# A helical minibinder against a DUF600 protein

The target was a DUF600 domain-containing protein from Bacteroidota, and the sequence used may be just one of its domains. The site combined a helical face, a short strand with the loops nearby, and the start of the C-terminal helix.

Target sequence: MSHFDNEFQKYLAELVETGFEFVNNNSEEVDAVYIIGLIESGYFYKVFYEINGYLVKSHKVNEVSDMQYDISHEKAFGMLSKGNQVLKSIEELFENEGREVPVMLKLSYHPKTDKFNSDFCYDKTFTGHKTKTAQDVYEEWFVELKG

Starting binder, 88 residues: MSDEDEKEVKEVLQLIKDLKAEDPDNADNVKQFMIYVIEKFPDNGPDEKAIFYLIKALEGFNPKFQPFIDELYRIARKMIRRRRRRRR

Backbone model:
């Protein structure tokens, strides 16, 4: 694997690790960690969790869990800021290599099977749109994941 | 606002102040955090008044935040509208 491929794989792992650490790396009840990263007019990092068969946003993990995770504002800020820092590193890696930077990264990790999937998009998702925001983009994916 | 809402608002404002002091160029992280707070409020957070109070207070912290303030108000109004429709 090239240096670029190794560095990119490392950053993808960091995005997943950042999200999974928020739920204490709990492979017993966490069925999936879904991460969306946007590199479009800034950085936007969000995580969805499937816990005990229910898909929830990060502020609602305790509604479906046998645990009481730390969902304080400090903890949430730490996760979101770390995610954005990794997205900035990804952008720099692609730019330094002369590669087109992906606008959107969709990652899924299933702790019980150790299965990882990634999907990248290069087309603008909300830039130039009168009313669409990064919030709307991730809401579309959340709805899609719920089926 | 309830006493619990006031406490949560103060905690969020203090954290935002700390973000400004620690990383004054970190507008994306502040924006991302505010979106998280706004999203949380319609479900289990403070009422509509508290959400708008927080966005307005953010306007006063740093002129650097102004480029995303209109976006935050737009998101907040969408979340409030969705909450009102669910209550009908």
């Amino acid at each position: 694997m090239s240096h670029f491929d190794n560095e990119f794989q490392k950053y993808l792992a960091e995005l997943v690790e950042t999200g999974f650490e928020f739920v204490n790396n709990n492979s017993e009840e966490v069925d999936a960690v879904y991460i969306i990263g946007l590199i479009e007019s800034g950085y936007f990092y969000k995580v969805f969790y499937e816990i005990n068969g229910y898909l929830v946003k990060s502020h609602k993990v305790n509604e479906v869990s046998d645990m009481q995770y730390d969902i304080s504002h400090e903890k949430a800020f730490g996760m979101l800021s770390k995610g954005n820092q990794v997205l900035k590193s990804i952008e720099e890696l692609f730019e330094n290599e002369g590669r087109e930077v992906p606008v959107m990264l969709k990652l899924s990790y299933h702790p019980k099977t150790d299965k990882f999937n990634s999907d990248f998009c290069y087309d603008k998702t909300f830039t130039g749109h009168k009313t669409k925001t990064a919030q709307d983009v991730y809401e579309e994916w959340f709805v899609e994941l719920k089926g | 606002m309830s006493d619990e809402d006031e406490k949560e608002v103060k905690e969020v404002l203090q954290l935002i102040k700390d973000l400004k002091a620690e990383d004054p160029d970190n507008a994306d992280n502040v924006k991302q955090f505010m979106i998280y707070v706004i999203e949380k409020f319609p479900d289990n957070g403070p009422d509509e008044k508290a959400i708008f109070y927080l966005i307005k207070a953010l306007e006063g912290f740093n002129p650097k935040f102004q480029p995303f303030i209109d976006e935050l108000y737009r998101i907040a109004r969408k979340m409030i509208r969705r909450r009102r429709r669910r209550r009908r």

Nothing was tested at the bench: the structures and all effects on binding came from computation.

The binder's third helix ran across the site, passing target F44, K46, K57 and H59. Its first helix lay against target H73 and E74, and its fifth reached target T131 to D136. At each step, a script made mutations in the template, meaning the best design so far.

## The helical face and the neighbouring strand

The first step was L15F/Y36W. Binder L15 rested on target H73 and E74, and binder Y36 lay against target H59, A76 and L80. The variant was predicted to engage the target far more strongly than the starting design, and it became the template. F15 kept the leucine's partners and also reached target F77, while W36 kept the tyrosine's and added a hydrogen bond to target S58. The larger side chains probably covered this partly nonpolar face better, though their contributions could not be separated.

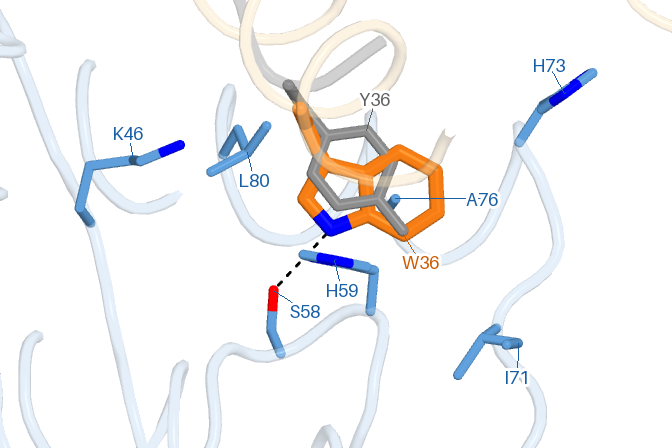
Y36W near target S58, H59, A76 and L80, with the old side chain gray, the new one orange and target residues blue. In every panel, a dashed line is a polar contact in that particular model; the text counts only contacts that most of the models share.

Next came F15Y/K78T. Binder F15 touched target H73, E74 and F77, while binder K78 formed a salt bridge with target D136 and a hydrogen bond to the T131 backbone. The predicted outcome was a large loss against the template. Y15 no longer met target H73, and T78 only grazed target D136. Threonine has neither lysine's reach nor its charge, which may have mattered, as may the added hydroxyl at 15.

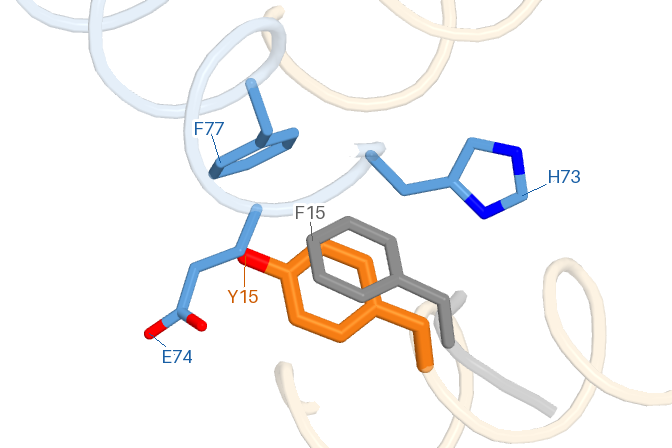
F15Y beside target H73, E74 and F77.

In Q14A/P24A/Q32N, only binder Q32 had steady partners, lying against target F44 and L80 and hydrogen bonding to the Y45 backbone. With these mutations the design became a tighter binder in the model, and all three were carried forward. N32 let go of target L80 but kept the rest. Binder D23 now met target F77, and binder D28 bonded to the target's Y43 backbone. The shorter amide may have let the binder settle closer, or replacing the proline may have steadied its second helix.

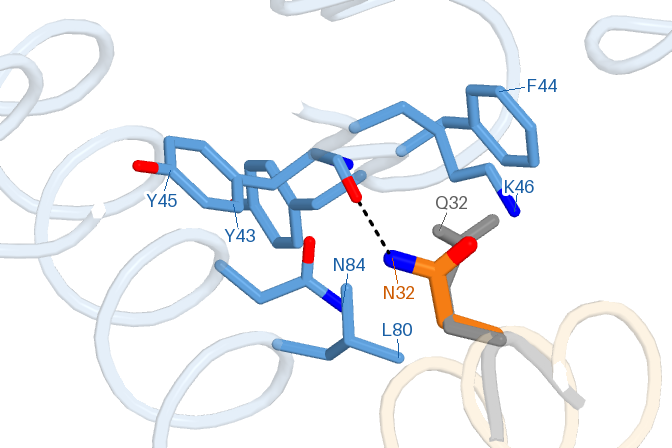
Q32N among target Y43, F44, Y45 and L80.

## The charged patch and the rim

V12I/E39D changed binder V12, which touched target H73, and binder E39, which paired with target K46 and K57 and hydrogen bonded to Q135. Against the template, the prediction was much weaker binding. Both replacements kept those partners, so the local contacts explained little. Elsewhere, binder I75 left target Q135 and binder K78 lost its bond to target T131, perhaps because the shorter acid pulled the binder out of position.

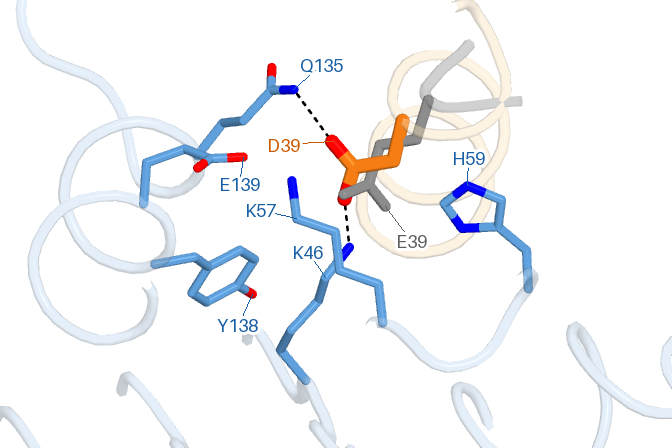
E39D with target K46, K57, H59 and Q135.

D28N/R74I involved binder D28, which touched target G42 and bonded to the Y43 backbone, and binder R74, which had no steady partner. The variant was predicted to engage the target about as strongly as the template, which was retained. N28 kept the backbone bond, suggesting that it needed no charge, and I74 merely brushed target T131 and T133.

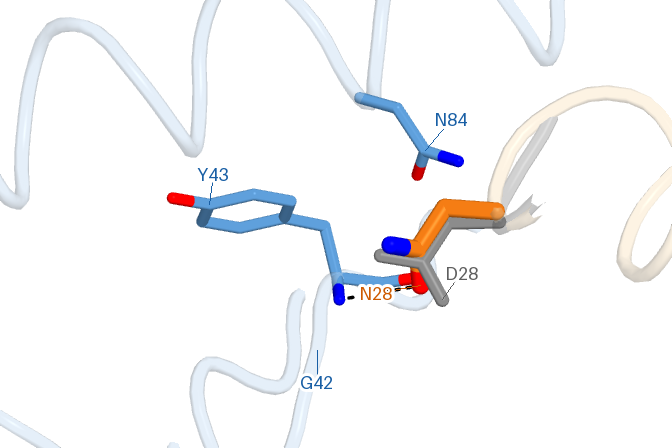
D28N beside target G42 and Y43.

## The middle of the interface

F33Q/I35M/I75L altered binder F33, which lay on target H73 and F77, along with binder I35 and I75, both against target Q135. The computed outcome was a heavy loss, and the model could not place the binder reliably. Swapping an aromatic ring for an amide probably weakened the nonpolar centre, although either isoleucine change could have contributed.

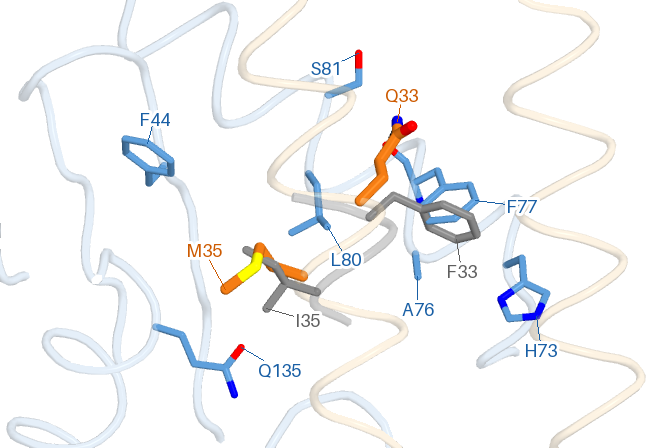
F33Q and I35M near target F44, H73, F77 and Q135.

I35F/E71G again changed the binder isoleucine against target Q135, together with binder E71, which grazed target T133. The design became a far weaker predicted binder, with no trustworthy arrangement on the target. The ring may have been too bulky at 35, and glycine may have loosened the fifth helix.

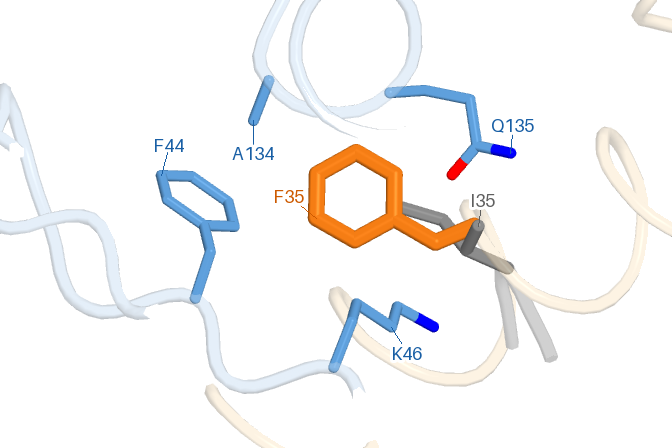
I35F near target F44, K46 and Q135.

## Around target H73 and F77

F15K/N29V replaced the binder's ring on target H73, E74 and F77, and also binder N29, which touched target F77 and S81 and hydrogen bonded to N84. Predicted binding was much weaker than the template's, and the docking was uncertain. Lysine offers no flat face and valine no side-chain hydrogen bond, so either could have been responsible.

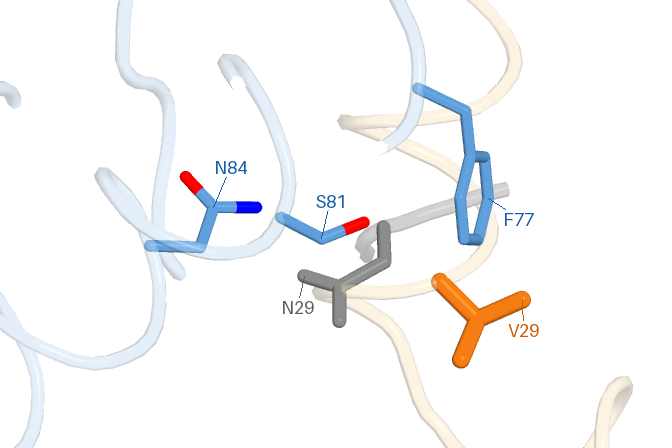
N29V, laid onto the template's pose, with target F77, S81 and N84.

F15W/E71I enlarged that same ring and replaced the binder glutamate at the edge of target T133. The variant was modelled as engaging the target far less strongly. W15 still met target H73, E74 and F77, I71 had no steady partner, and binder E39 lost its bond to target Q135. These modest changes did not account for so large a drop.

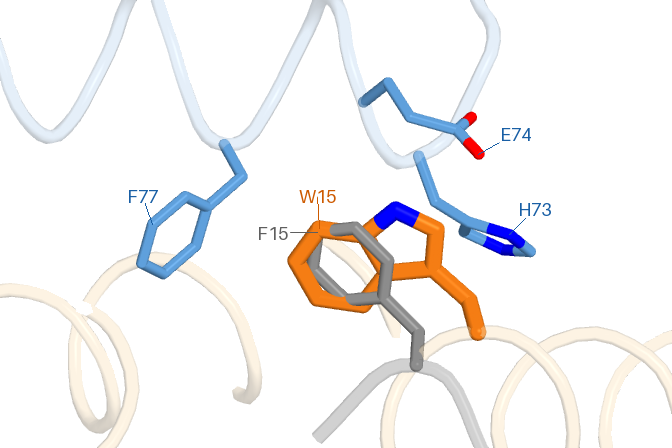
F15W against target H73, E74 and F77.

F15R/M79T paired another substitution of the ring with one at binder M79, which lightly touched target Q135 and E139. The predicted result was a loss, though a milder one. R15 touched only target E74, T79 had no steady partner, and binder D23 left target F77. Arginine's charge may suit that glutamate, but it apparently did not make up for the lost packing.

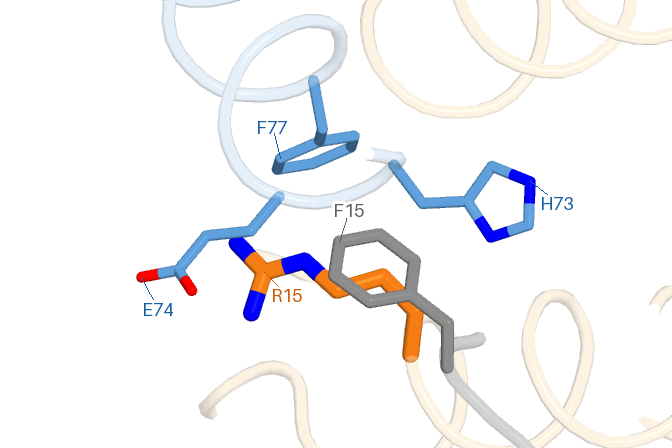
F15R near target H73, E74 and F77.

F15D/K40Y changed the ring alongside binder K40, which lay against target H59. The design became a much weaker binder in the prediction. Y40 kept the histidine contact, but D15 hardly reached target H73 and E74, and neither it nor binder D23 met target F77. A short acid beside a target glutamate was a plausible cause.

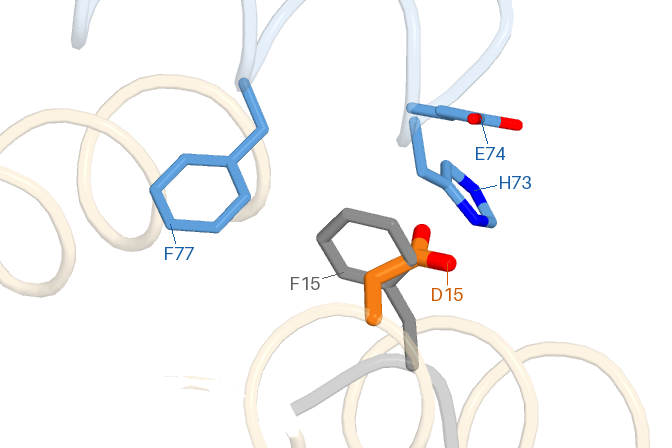
F15D near target H73, E74 and F77.

## The loop from target K57 to K60

D23M/W36F/K40N affected binder D23 on target F77, binder K40 on target H59, and binder W36, which bonded to target S58 and touched H59, A76 and L80. Compared with the template, computed binding was far weaker, and no dependable complex emerged. Phenylalanine is smaller than tryptophan and cannot donate that hydrogen bond, which may have been part of the cost.

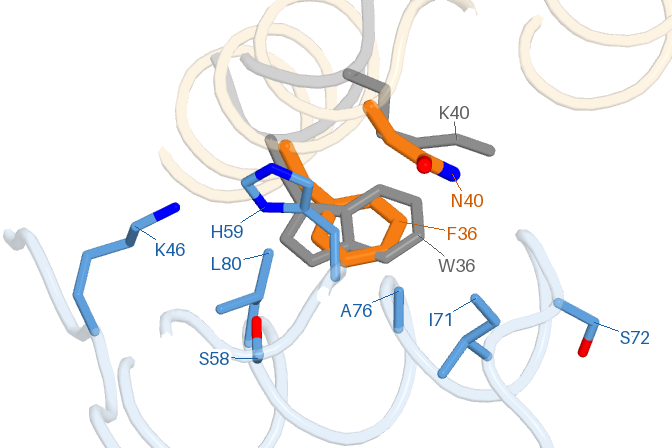
W36F and K40N near target S58, H59, A76 and L80.

L19Y/E39L changed binder L19, against target F77, and the binder glutamate that bridged target K46 and K57. The variant was predicted to engage far more weakly, and its position was unresolved. Leucine would leave both lysines without their acidic partner, while tyrosine might have crowded target F77.

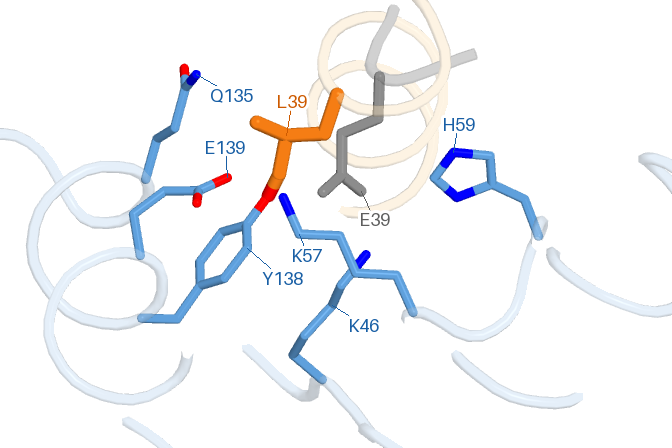
E39L near target K46, K57 and Q135.

## The strand and the C-terminal helix

In D18S/D28N/I75V, binder D18 had no steady partner, binder D28 met target G42 and Y43, and binder I75 touched target Q135. The predicted outcome was a wash, and the template stayed. N28 and V75 kept their predecessors' contacts, S18 remained free, and binder N32 gained a bond to target N84. The conservative swaps at the interface seemed to be tolerated.

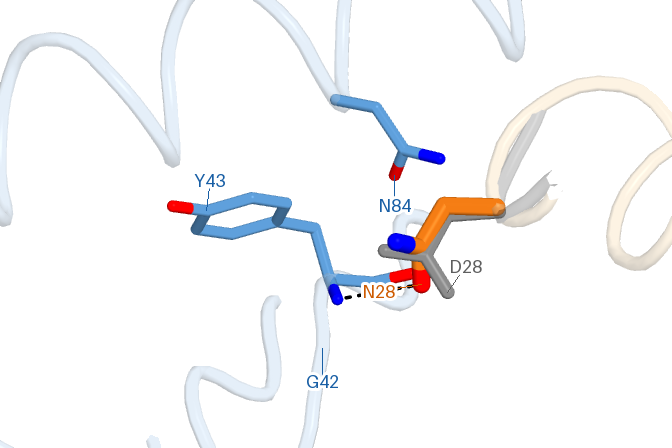
D28N next to target G42, Y43 and N84.

E8Q/E39L/K78A neutralized binder E8, which hydrogen bonded to target H73, binder E39, which paired with target K46 and K57, and binder K78, which paired with target D136. The design became a far weaker predicted binder that could not be placed with confidence. Losing salt bridges on separate helices was a likely reason.

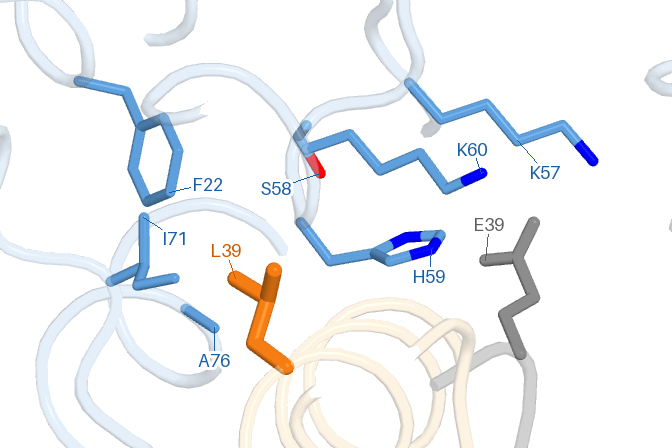
E39L, laid onto the template's pose, with target K57, S58 and H59.

D28N/N32Y/F33Q changed binder D28, at target G42 and Y43, binder N32, at target F44 and Y45, and binder F33, at target H73 and F77. Against the template, the model gave much weaker binding and no reliable docking. Since D28N had been tolerated twice, suspicion fell on the bulky tyrosine at 32 and the missing ring at 33.

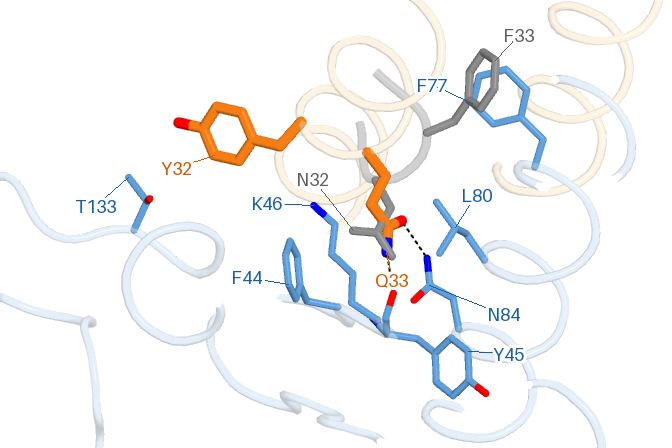
N32Y and F33Q near target F44, Y45, F77 and L80.

## The ends of the third helix and the periphery

N29Y/D43E replaced binder N29, which met target F77, S81 and N84, and binder D43, which had no steady partner in this template. The variant was expected to engage the target far less strongly, and its placement was uncertain. Both replacements tried at 29 removed an amide, so its fit against target N84 may have mattered, though neither was tested alone.

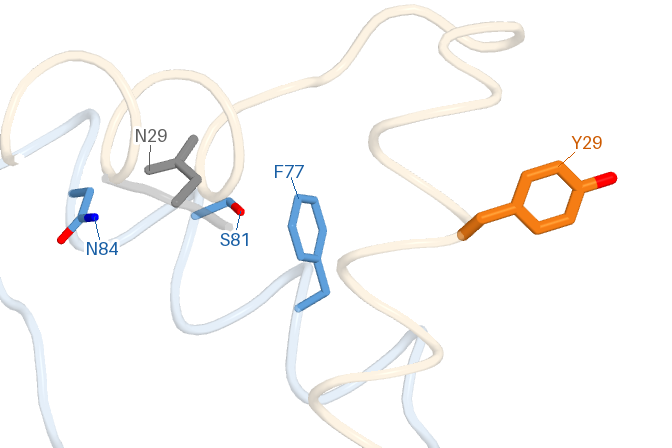
N29Y, laid onto the template's pose, with target F77, S81 and N84.

D28N/P42V combined the swap beside target G42 and Y43 with a mutation of binder P42, which made no steady contact. The predicted outcome was a gain, and this variant became the template. N28 kept its backbone bond and now leaned on target Y43. Binder N32 traded the target's Y45 backbone for the Y43 backbone and N84, while V42 stayed clear of the target. D28N had brought no gain in other combinations, so removing the proline may have helped by relaxing the third helix, but P42V was never tried alone.

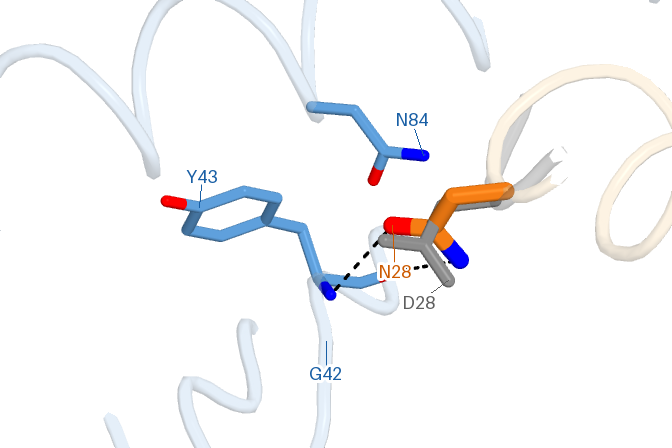
D28N with target G42, Y43 and N84.

K10L/A57E/R74I changed binder residues that all lacked steady target partners. The design was predicted to be neither appreciably tighter nor weaker, so the mutations were not kept. I74 just grazed target T133, L10 and E57 stayed away, and binder N44 lost a bond to target K60. These positions probably lay too far out to matter much.

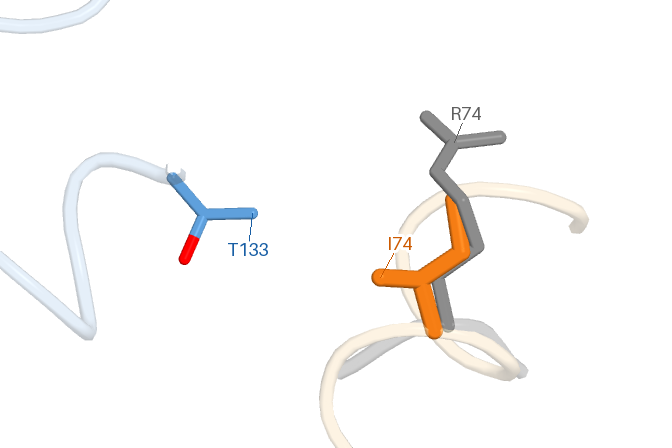
R74I beside target T133.

## What the target wants from a binder

The best design was the D28N/P42V variant, which carried Q14A/L15F/P24A/D28N/Q32N/Y36W/P42V relative to the start. It was predicted to bind far more strongly than the starting design, with a confidently modelled interface.

Final binder: MSDEDEKEVKEVLAFIKDLKAEDADNANNVKNFMIWVIEKFVDNGPDEKAIFYLIKALEGFNPKFQPFIDELYRIARKMIRRRRRRRR

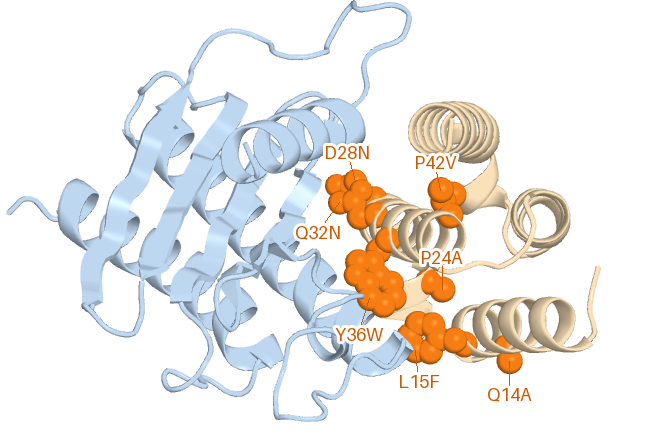
The final complex, with the target pale blue, the binder pale orange and side chains that differ from the start as orange spheres.

Mutations always came in groups, so preferences at single positions remain inferences. The predictions favored an aromatic centre: binder F15 and F33 against target H73 and F77, and binder W36 against target H59, A76 and L80, with a hydrogen bond to S58. Along the target's strand and N84, they favored compact amides at binder 28, 29 and 32. They also favored long, complementary charges, with binder E39 reaching target K46 and K57 and binder K78 reaching target D136. Branched nonpolar side chains at binder 35 and 75 suited target Q135, and both gains after the first involved removing a helical proline away from the interface.

The predictions argued against charged residues or larger rings at binder 15, bulky rings at 29, 32 or 35, and losing the ring at 33 or the indole at 36. They also argued against shortening or neutralizing the charged side chains at 39 and 78.